# Substitutions in an antibody Fv against a DUF503 domain-containing protein

An arginine projected from one helix of the target, a DUF503 domain-containing protein, and met both chains of the starting antibody Fv. Around it lay a largely helical surface, edged by loops and rich in polar side chains. All structures described here were computed models of the Fv with its target, and all outcomes were predicted from them rather than measured.

Target sequence: MIIGALELDLYLPEVRSLKEKRSVLKSLLARLRNTFNVAAAEVDKQDVWQSAVIGVATVTNSTRHADQIMNNAIHWIEDNYPQLMIVNHTSEIIS

Starting design: VH: QVQLVQSGAEVKKPGASVKVSCKAFGYTFTGHEIHWVRQAPGQGLEWVGWIAPSSGNTNYAQKFQGRVTMTRDTSISTAYMELSRLRSDDTAVYYCARLRNSSTPKTIWGQGTMVTVSS VL: DIQMTQSPSSVSASVGDRVTIACRASESISSFLNWYQQRPGKAPQLLIYAASRLRSGVPSRFSGSGSGTDFTLTINSLQPEDFATYYCQQMFGYLSTFGGGTKLEIK

A model of the two together, with the target as the first chain:
């Protein structure tokens, strides 16, 4: 069993309230889950309106497939969420 | 060049089913959702649903739940929409599209497939 | 499903006029709103994404504004090629919806 784990540090320069941030993240998390069959959640900086940390996890039978999903998710976020910027990301394969 | 090419026009009787194909060229098929949108003659755009080619996950507008099935074959970069129990108000042009809320990569529409339902 | 209400359903205008088209969402969609132009017999084309961002190559006479539930498309100094039907679309959630359209006709 292979688990791909991805952590994304996000910057949301146009957000001016926690309510506005949560609205953007609601969209992002719902669409990530539906597009890639991944688990996704905000995992840190819940009280900071221009920053967020989200976690993404996938279960597969191959390291290569886990890497593909995580890379595709990163590119997909960049392509579909011009309102935010990925400042940093880290990934890990857990077997 | 990047494009979506759809199957040809169909004429069907009420109660039948139709399956429209949409073949993708010039981009990584599994990296982008395919949306299906229809337009009845003289009417507005109506979103039918979408499929994620990587996972096969689908989401349908409530109006089409139980009548529409979207599938794909990643080996030939092709998406399909099947609509069952056709009725005359299903007469429309059916588009497949790679829709984005960004300018890159580009939003792309297929040429449309006319489906006519008449008795 | 998030409902998108577009008004007016049609408008008659002359070359050089300023036109404003409204779109309202049944619940907040943040800035996840697109505007499309559709010429007769053609597939729609994206004009504006993220409520206010012009797609590359779209003339600056087009502008979009709004956030939350209320959005507008403005066309300054109409040109002959602008007579078409305009649609808004939300892509906030995993289900999308279009507005009913606004047909812009020559007076």
């Amino acid at each position: 069993m292979i688990i791909g784990a991805l952590e994304l540090d996000l910057y949301l320069p146009e957000v001016r309230s926690l309510k506005e941030k949560r609205s953007v993240l609601k969209s992002l998390l719902a669409r990530l889950r539906n597009t890639f069959n991944v688990a996704a959640a905000e995992v840190d900086k819940q009280d900071v309106w221009q920053s967020a940390v989200i976690g993404v996890a996938t279960v597969t039978n191959s390291t290569r497939h886990a890497d593909q999903i995580m890379n595709n998710a990163i590119h997909w976020i960049e392509d579909n969420y011009p309102q935010l910027m990925i400042v940093n990301h880290t990934s890990e394969i857990i077997s | 060049q990047v494009q979506l090419v759809q199957s040809g026009a169909e004429v069907k009787k009420p109660g039948a089913s139709v399956k429209v194909s949409c073949k993708a060229f010039g981009y990584t098929f599994t990296g982008h959702e395919i949306h299906w949108v229809r337009q009845a003659p003289g009417q507005g755009l109506e979103w039918v649903g979408w499929i994620a080619p990587s996972s096969g996950n689908t989401n349908y507008a409530q109006k089409f739940q139980g009548r529409v099935t979207m599938t794909r074959d990643t080996s030939i970069s092709t998406a399909y929409m099947e609509l069952s129990r056709l009725r005359s108000d299903d007469t429309a042009v059916y588009y497949c599209a790679r829709l984005r809320n960004s300018s890159t990569p580009k939003t792309i529409w297929g040429q449309g497939t006319m489906v006519t339902v008449s008795s | 499903d998030i409902q998108m209400t577009q008004s007016p359903s049609s408008v008659s205008a002359s070359v050089g006029d300023r036109v404003t088209i409204a779109c309202r969402a049944s619940e907040s969609i943040s800035s996840f709103l697109n505007w499309y132009q559709q010429r007769p017999g053609k597939a729609p084309q994206l004009l504006i994404y993220a409520a206010s961002r012009l797609r590359s190559g779209v003339p600056s006479r087009f502008s979009g504004s709004g956030s939350g539930t209320d959005f507008t498309l403005t066309i300054n100094s109409l040109q002959p090629e602008d007579f078409a039907t305009y649609y808004c679309q939300q892509m906030f959630g995993y289900l999308s919806t279009f507005g009913g359209g606004t047909k812009l006709e020559i007076k």

Residues were numbered sequentially along each chain, without an antibody numbering scheme. Those marked heavy or light belonged to the binder. Each candidate carried one substitution and was compared with the design it was made from, the best so far, termed the incumbent.

## 1. Isoleucine in place of light Ser28

Light Ser28, in CDR-L1, had no consistent contact with the target. With isoleucine in its place, the candidate ranked about level with the incumbent and was not retained. Isoleucine formed no lasting contact either, which probably explained the indifference.

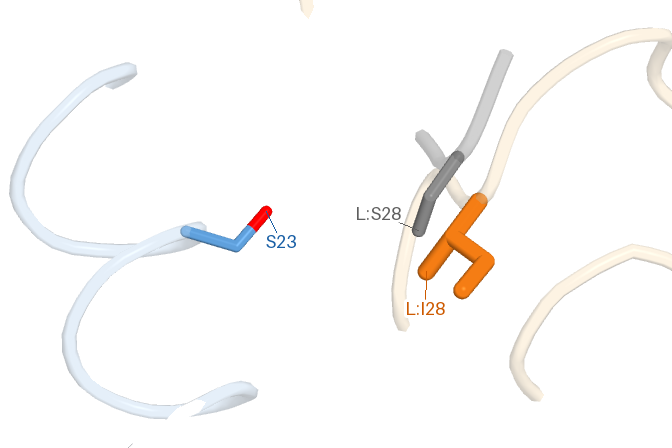
Isoleucine (orange) in place of light Ser28 (gray), with target Ser23 (blue). Each close-up shows one of several predicted models, with close polar atoms joined by dashes; only those that persist from model to model count as bonds in the text.

## 2. Tyrosine in place of heavy Ser102

In CDR-H3, heavy Ser102 rested against target Asp79 and hydrogen-bonded to its backbone. The tyrosine candidate ranked far lower. It could not be placed reliably on the target. A hydroxyl carried at the end of a large ring probably could not reproduce serine's close approach to the backbone.

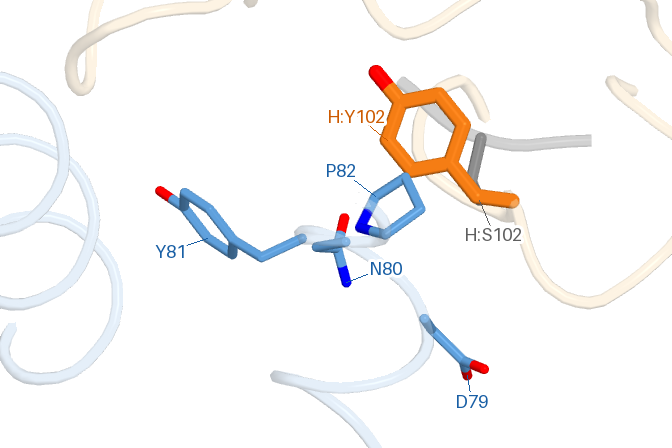
Tyrosine in place of heavy Ser102, with target Asp79, Asn80, Tyr81 and Pro82.

## 3. Glycine in place of light Arg53

Light Arg53, in CDR-L2, formed a salt bridge with target Glu14, lay against target Pro82 and hydrogen-bonded to that proline's backbone. Substituting glycine gave a design that ranked far worse. Its position on the target was uncertain, plausibly because removing the side chain took away charge, hydrogen bonding and packing together.

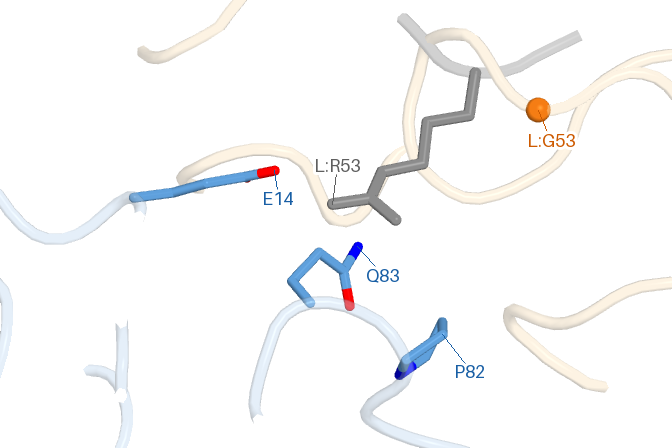
Glycine in place of light Arg53, with target Glu14, Pro82 and Gln83.

## 4. Tryptophan in place of light Arg53

The same arginine, which linked target Glu14 and Pro82, was next exchanged for tryptophan. This candidate ranked far below the incumbent and yielded no dependable complex. Tryptophan offered bulk and a hydrogen-bond donor, so the result suggested a need for arginine's charge or flexible reach.

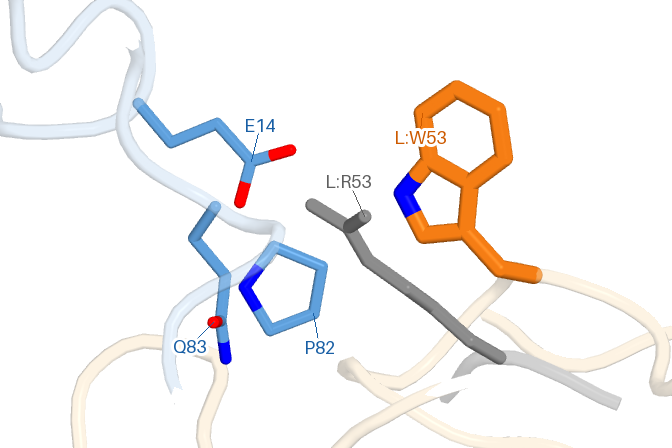
Tryptophan in place of light Arg53, with target Glu14, Pro82 and Gln83.

## 5. Asparagine in place of light Phe92

Light Phe92, in CDR-L3, lay across the helical target residues Ser23 and Ser27, and its backbone hydrogen-bonded to the latter. With asparagine there, the design ranked much lower. No clear binding arrangement emerged. Because asparagine kept the same backbone groups, loss of the ring's broad packing surface seemed the likelier cause.

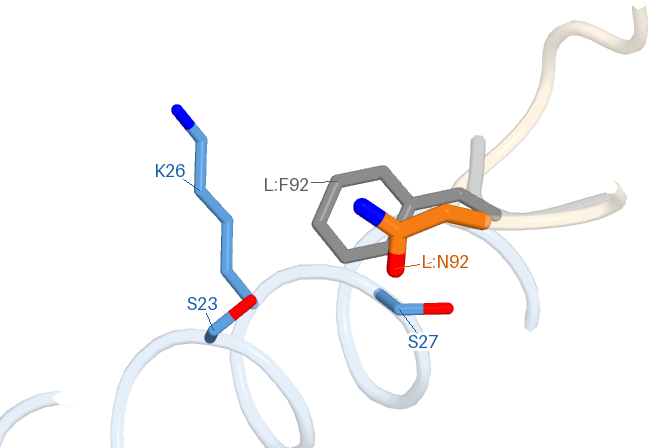
Asparagine in place of light Phe92, with target Ser23, Lys26 and Ser27.

## 6. Aspartate in place of light Gly93

Light Gly93, next along CDR-L3, only grazed target Arg31. Aspartate left the ranking essentially unchanged, and the incumbent stayed. The new residue was just as marginal a contact, so the opposite charges apparently did not meet closely enough to form a useful salt bridge.

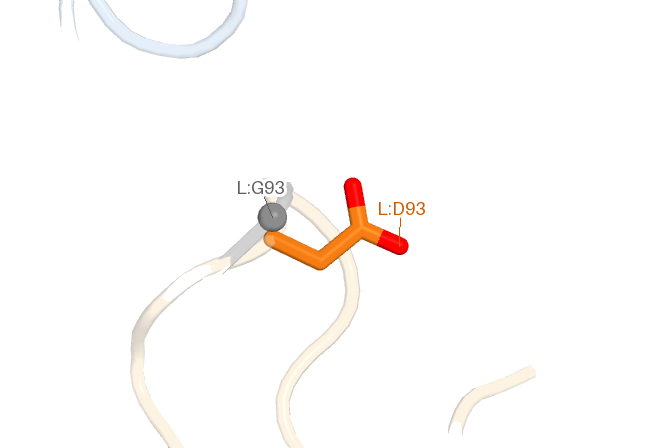
Aspartate in place of light Gly93, with no target residue near enough to be drawn.

## 7. Phenylalanine in place of heavy Ser102

Phenylalanine replaced the CDR-H3 serine that packed against target Asp79 and bonded to its backbone. The candidate ranked far worse, and its placement was unresolved. Taken with the tyrosine result, this suggested that an aromatic ring, with or without a hydroxyl, was a poor substitute for a small hydrogen-bond donor here.

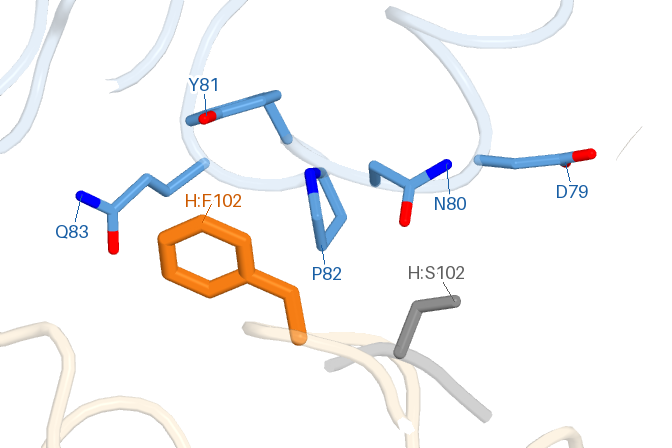
Phenylalanine in place of heavy Ser102, with target residues Asp79 through Gln83.

## 8. Leucine in place of light Ser31

Light Ser31, in CDR-L1, made a hydrogen bond to Gln83 in a target loop. The leucine design ranked lower than the incumbent. Its model was too uncertain to assign new contacts, but a hydrocarbon side chain presumably forfeited the bond to the glutamine.

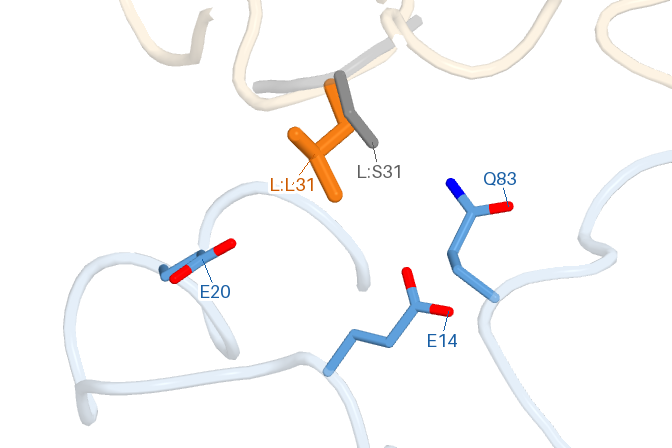
Leucine in place of light Ser31, with target Glu14, Glu20 and Gln83.

## 9. Alanine in place of light Ser31

Alanine was then substituted for this serine, the hydrogen-bond partner of target Gln83. The result ranked far lower, with no trustworthy placement on the target. Since alanine removed the hydroxyl without adding bulk, the missing polar group was a more plausible cause than crowding.

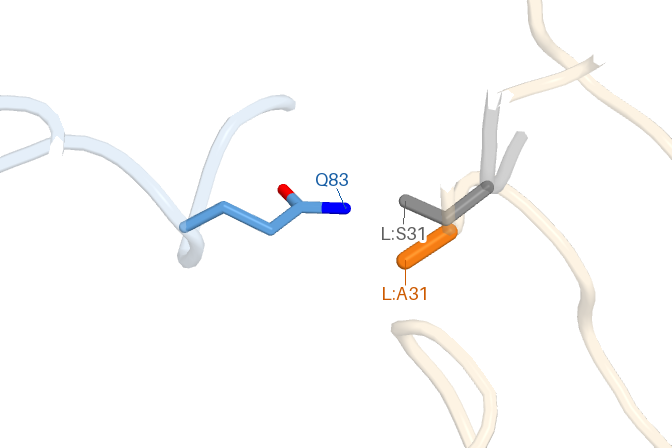
Alanine in place of light Ser31, with target Gln83.

## 10. Phenylalanine in place of light Arg53

Light Arg53, paired with target Glu14 and resting on target Pro82, was changed to phenylalanine. The design ranked much worse and had no well-defined orientation. An aromatic ring might in principle have stacked on proline, but phenylalanine, like glycine and tryptophan, lacked the positive charge that this position appeared to need.

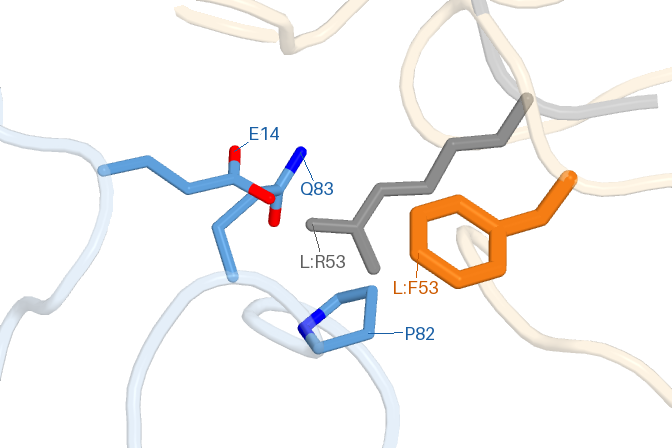
Phenylalanine in place of light Arg53, with target Glu14, Pro82 and Gln83.

## 11. Isoleucine in place of light Ser31

This candidate put a branched isoleucine where light Ser31 had bonded to target Gln83. It ranked far beneath the incumbent, and its contacts could not be established. Leucine, alanine and isoleucine all pointed to the value of the hydroxyl, although the contacts did not explain why leucine cost less.

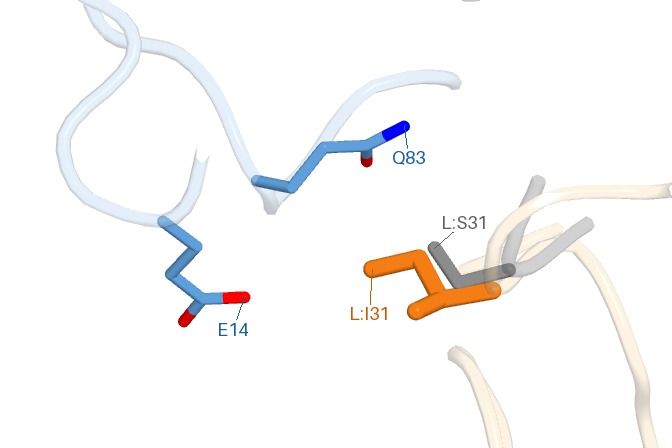
Isoleucine in place of light Ser31, with target Glu14 and Gln83.

## 12. Phenylalanine in place of light Ala50

Light Ala50, in CDR-L2, brushed target Pro82 and Gln83. Its replacement by phenylalanine produced a candidate that ranked far worse. No reliable complex was obtained. The slight contact made by alanine may have marked a narrow gap, where a ring would crowd the target loop held by light Ser31, Tyr49 and Arg53.

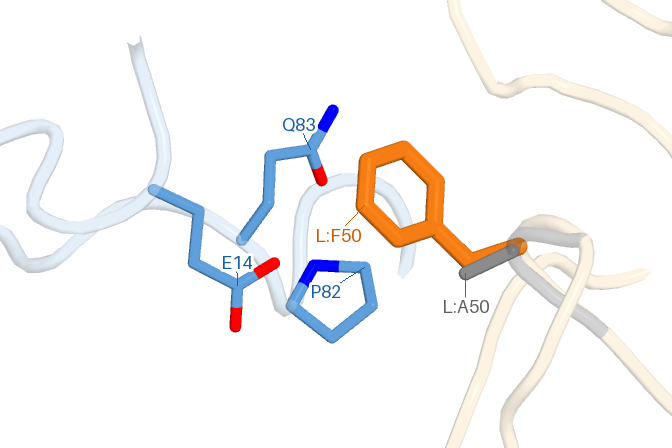
Phenylalanine in place of light Ala50, with target Glu14, Pro82 and Gln83.

## 13. Glutamine in place of heavy Ser54

Heavy Ser54, in CDR-H2, made only glancing contact with target Thr35 and Phe36. The glutamine candidate ranked higher and succeeded the starting design as the incumbent.

Heavy Gln54 packed against target Phe36 and Ile69 and hydrogen-bonded to target Asn72. Elsewhere, heavy Glu33 gained packing against target Thr35. The longer side chain probably spanned a gap that serine could not, laying its methylene groups on hydrophobic surface while its amide reached a polar partner.

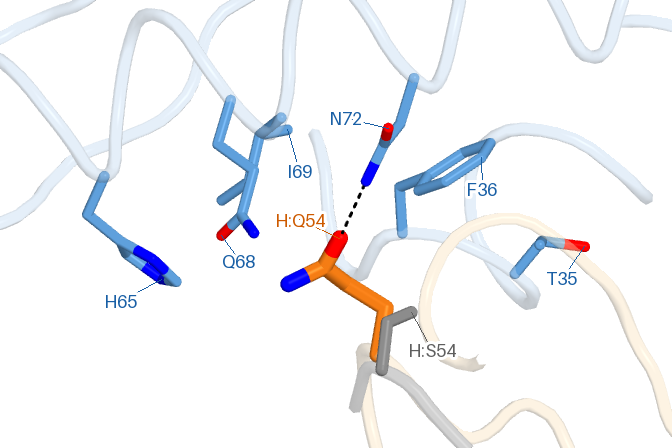
Glutamine in place of heavy Ser54, with target Thr35, Phe36, His65, Gln68, Ile69 and Asn72.

## 14. Asparagine in place of light Tyr94

Light Tyr94, in CDR-L3, had lain against target Ala30 and Asn34 in the starting design but held no stable contact in the incumbent. With asparagine in its place, the candidate ranked far higher and became the incumbent, retaining heavy Gln54.

Light Asn94 hydrogen-bonded to the backbone of target Ala30 and packed against target Asn34. A short amide apparently fitted this helix better than a bulky ring. Other contacts shifted too: heavy Thr30 gained a hydrogen bond to target Asn72, while light Phe32 and Phe92 gained packing against target Ser27 and Lys26, respectively. Heavy Glu33 lost its packing against target Thr35 and Trp76, and the backbone of light Met91 lost its bond to target Arg31. Part of the gain may therefore have come from a reseating of the whole Fv.

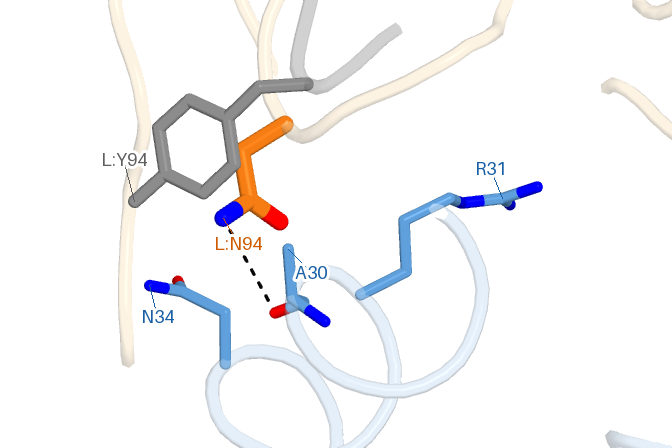
Asparagine in place of light Tyr94, with target Ala30, Arg31 and Asn34.

## 15. Histidine in place of heavy Arg100

Heavy Arg100, in CDR-H3, lay against target Asp79 and formed a salt bridge with it. The histidine design ranked about the same and was not carried forward. Histidine merely skimmed target Asp79 and Asn80, which suggested that the salt bridge had brought little net benefit.

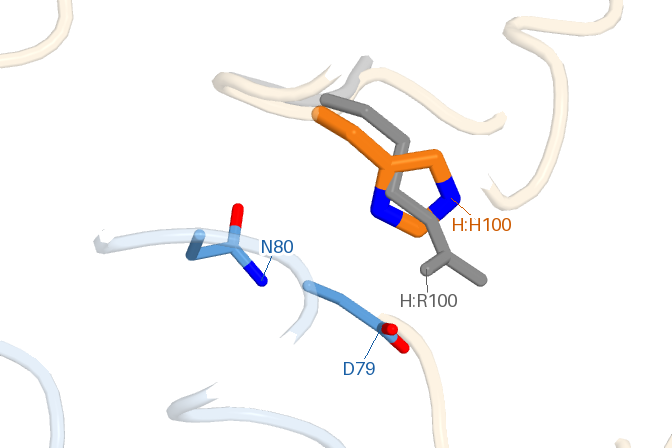
Histidine in place of heavy Arg100, with target Asp79 and Asn80.

## 16. Leucine in place of heavy Arg100

Leucine was substituted for the same arginine, still paired with target Asp79 in the incumbent. This candidate ranked better and was kept.

Leucine itself scarcely reached target Asp79 and Asn80. However, heavy His32 now packed against and hydrogen-bonded to target Asp79, and heavy Glu33 gained a hydrogen bond to target Thr35. The benefit thus seemed indirect, perhaps through closer seating of CDR-H1. Removing arginine was not sufficient, since histidine had brought no gain. Leucine's shape or nonpolar character may have mattered, but its own contacts did not explain the difference.

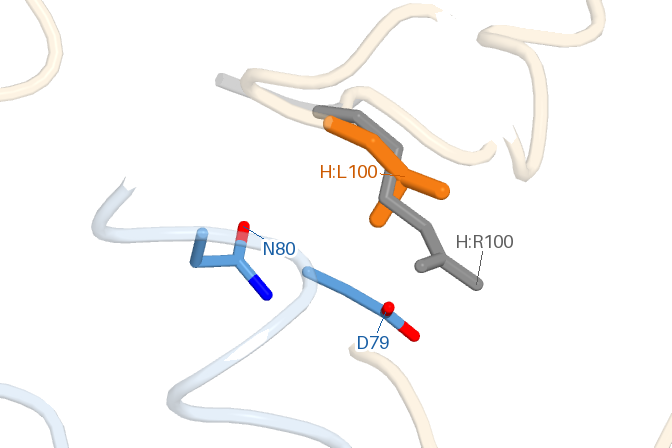
Leucine in place of heavy Arg100, with target Asp79 and Asn80.

## The final design and what the predictions favored

The best design combined heavy Gln54, light Asn94 and heavy Leu100. It ranked far above the starting design, and its interface was predicted with confidence.

Final design: VH: QVQLVQSGAEVKKPGASVKVSCKAFGYTFTGHEIHWVRQAPGQGLEWVGWIAPQSGNTNYAQKFQGRVTMTRDTSISTAYMELSRLRSDDTAVYYCARLLNSSTPKTIWGQGTMVTVSS VL: DIQMTQSPSSVSASVGDRVTIACRASESISSFLNWYQQRPGKAPQLLIYAASRLRSGVPSRFSGSGSGTDFTLTINSLQPEDFATYYCQQMFGNLSTFGGGTKLEIK

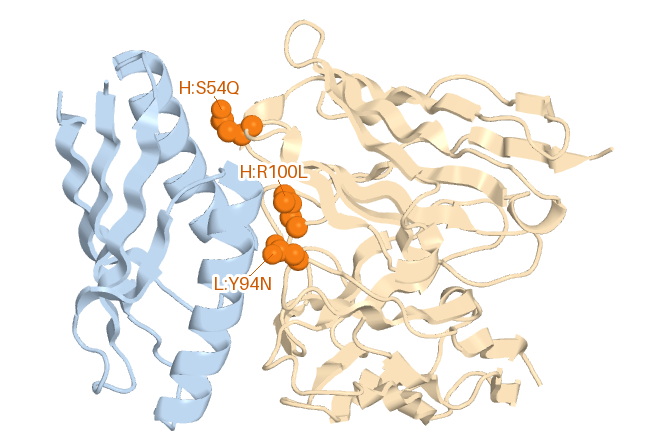
The whole final complex, with the target in pale blue, the binder in pale orange and side chains that differed from the start as orange spheres.

At the target's loops, the predictions favored arginine at light position 53 for target Glu14 and Pro82, and a small hydroxyl side chain at light position 31 for target Gln83. Along the helices, they favored an aromatic ring at light position 92 over target Ser27, a short amide at light position 94 beside target Ala30 and Asn34, and a longer amide at heavy position 54 reaching target Phe36, Ile69 and Asn72. Near target Asp79, they preferred serine at heavy position 102 and leucine at heavy position 100. The salt bridge from heavy Glu33 to target Arg31 and the hydrogen bonds from heavy Asn57 and Asn59 to target Asn34 also featured in the final model, although no substitution tested them.

The changes to avoid, by these predictions, were aromatic rings at heavy position 102 or light position 50, nonpolar residues at light position 31, and loss of light Arg53 or Phe92. Overall, the modelled target favored polar side chains sized to reach a particular partner over added hydrophobic bulk.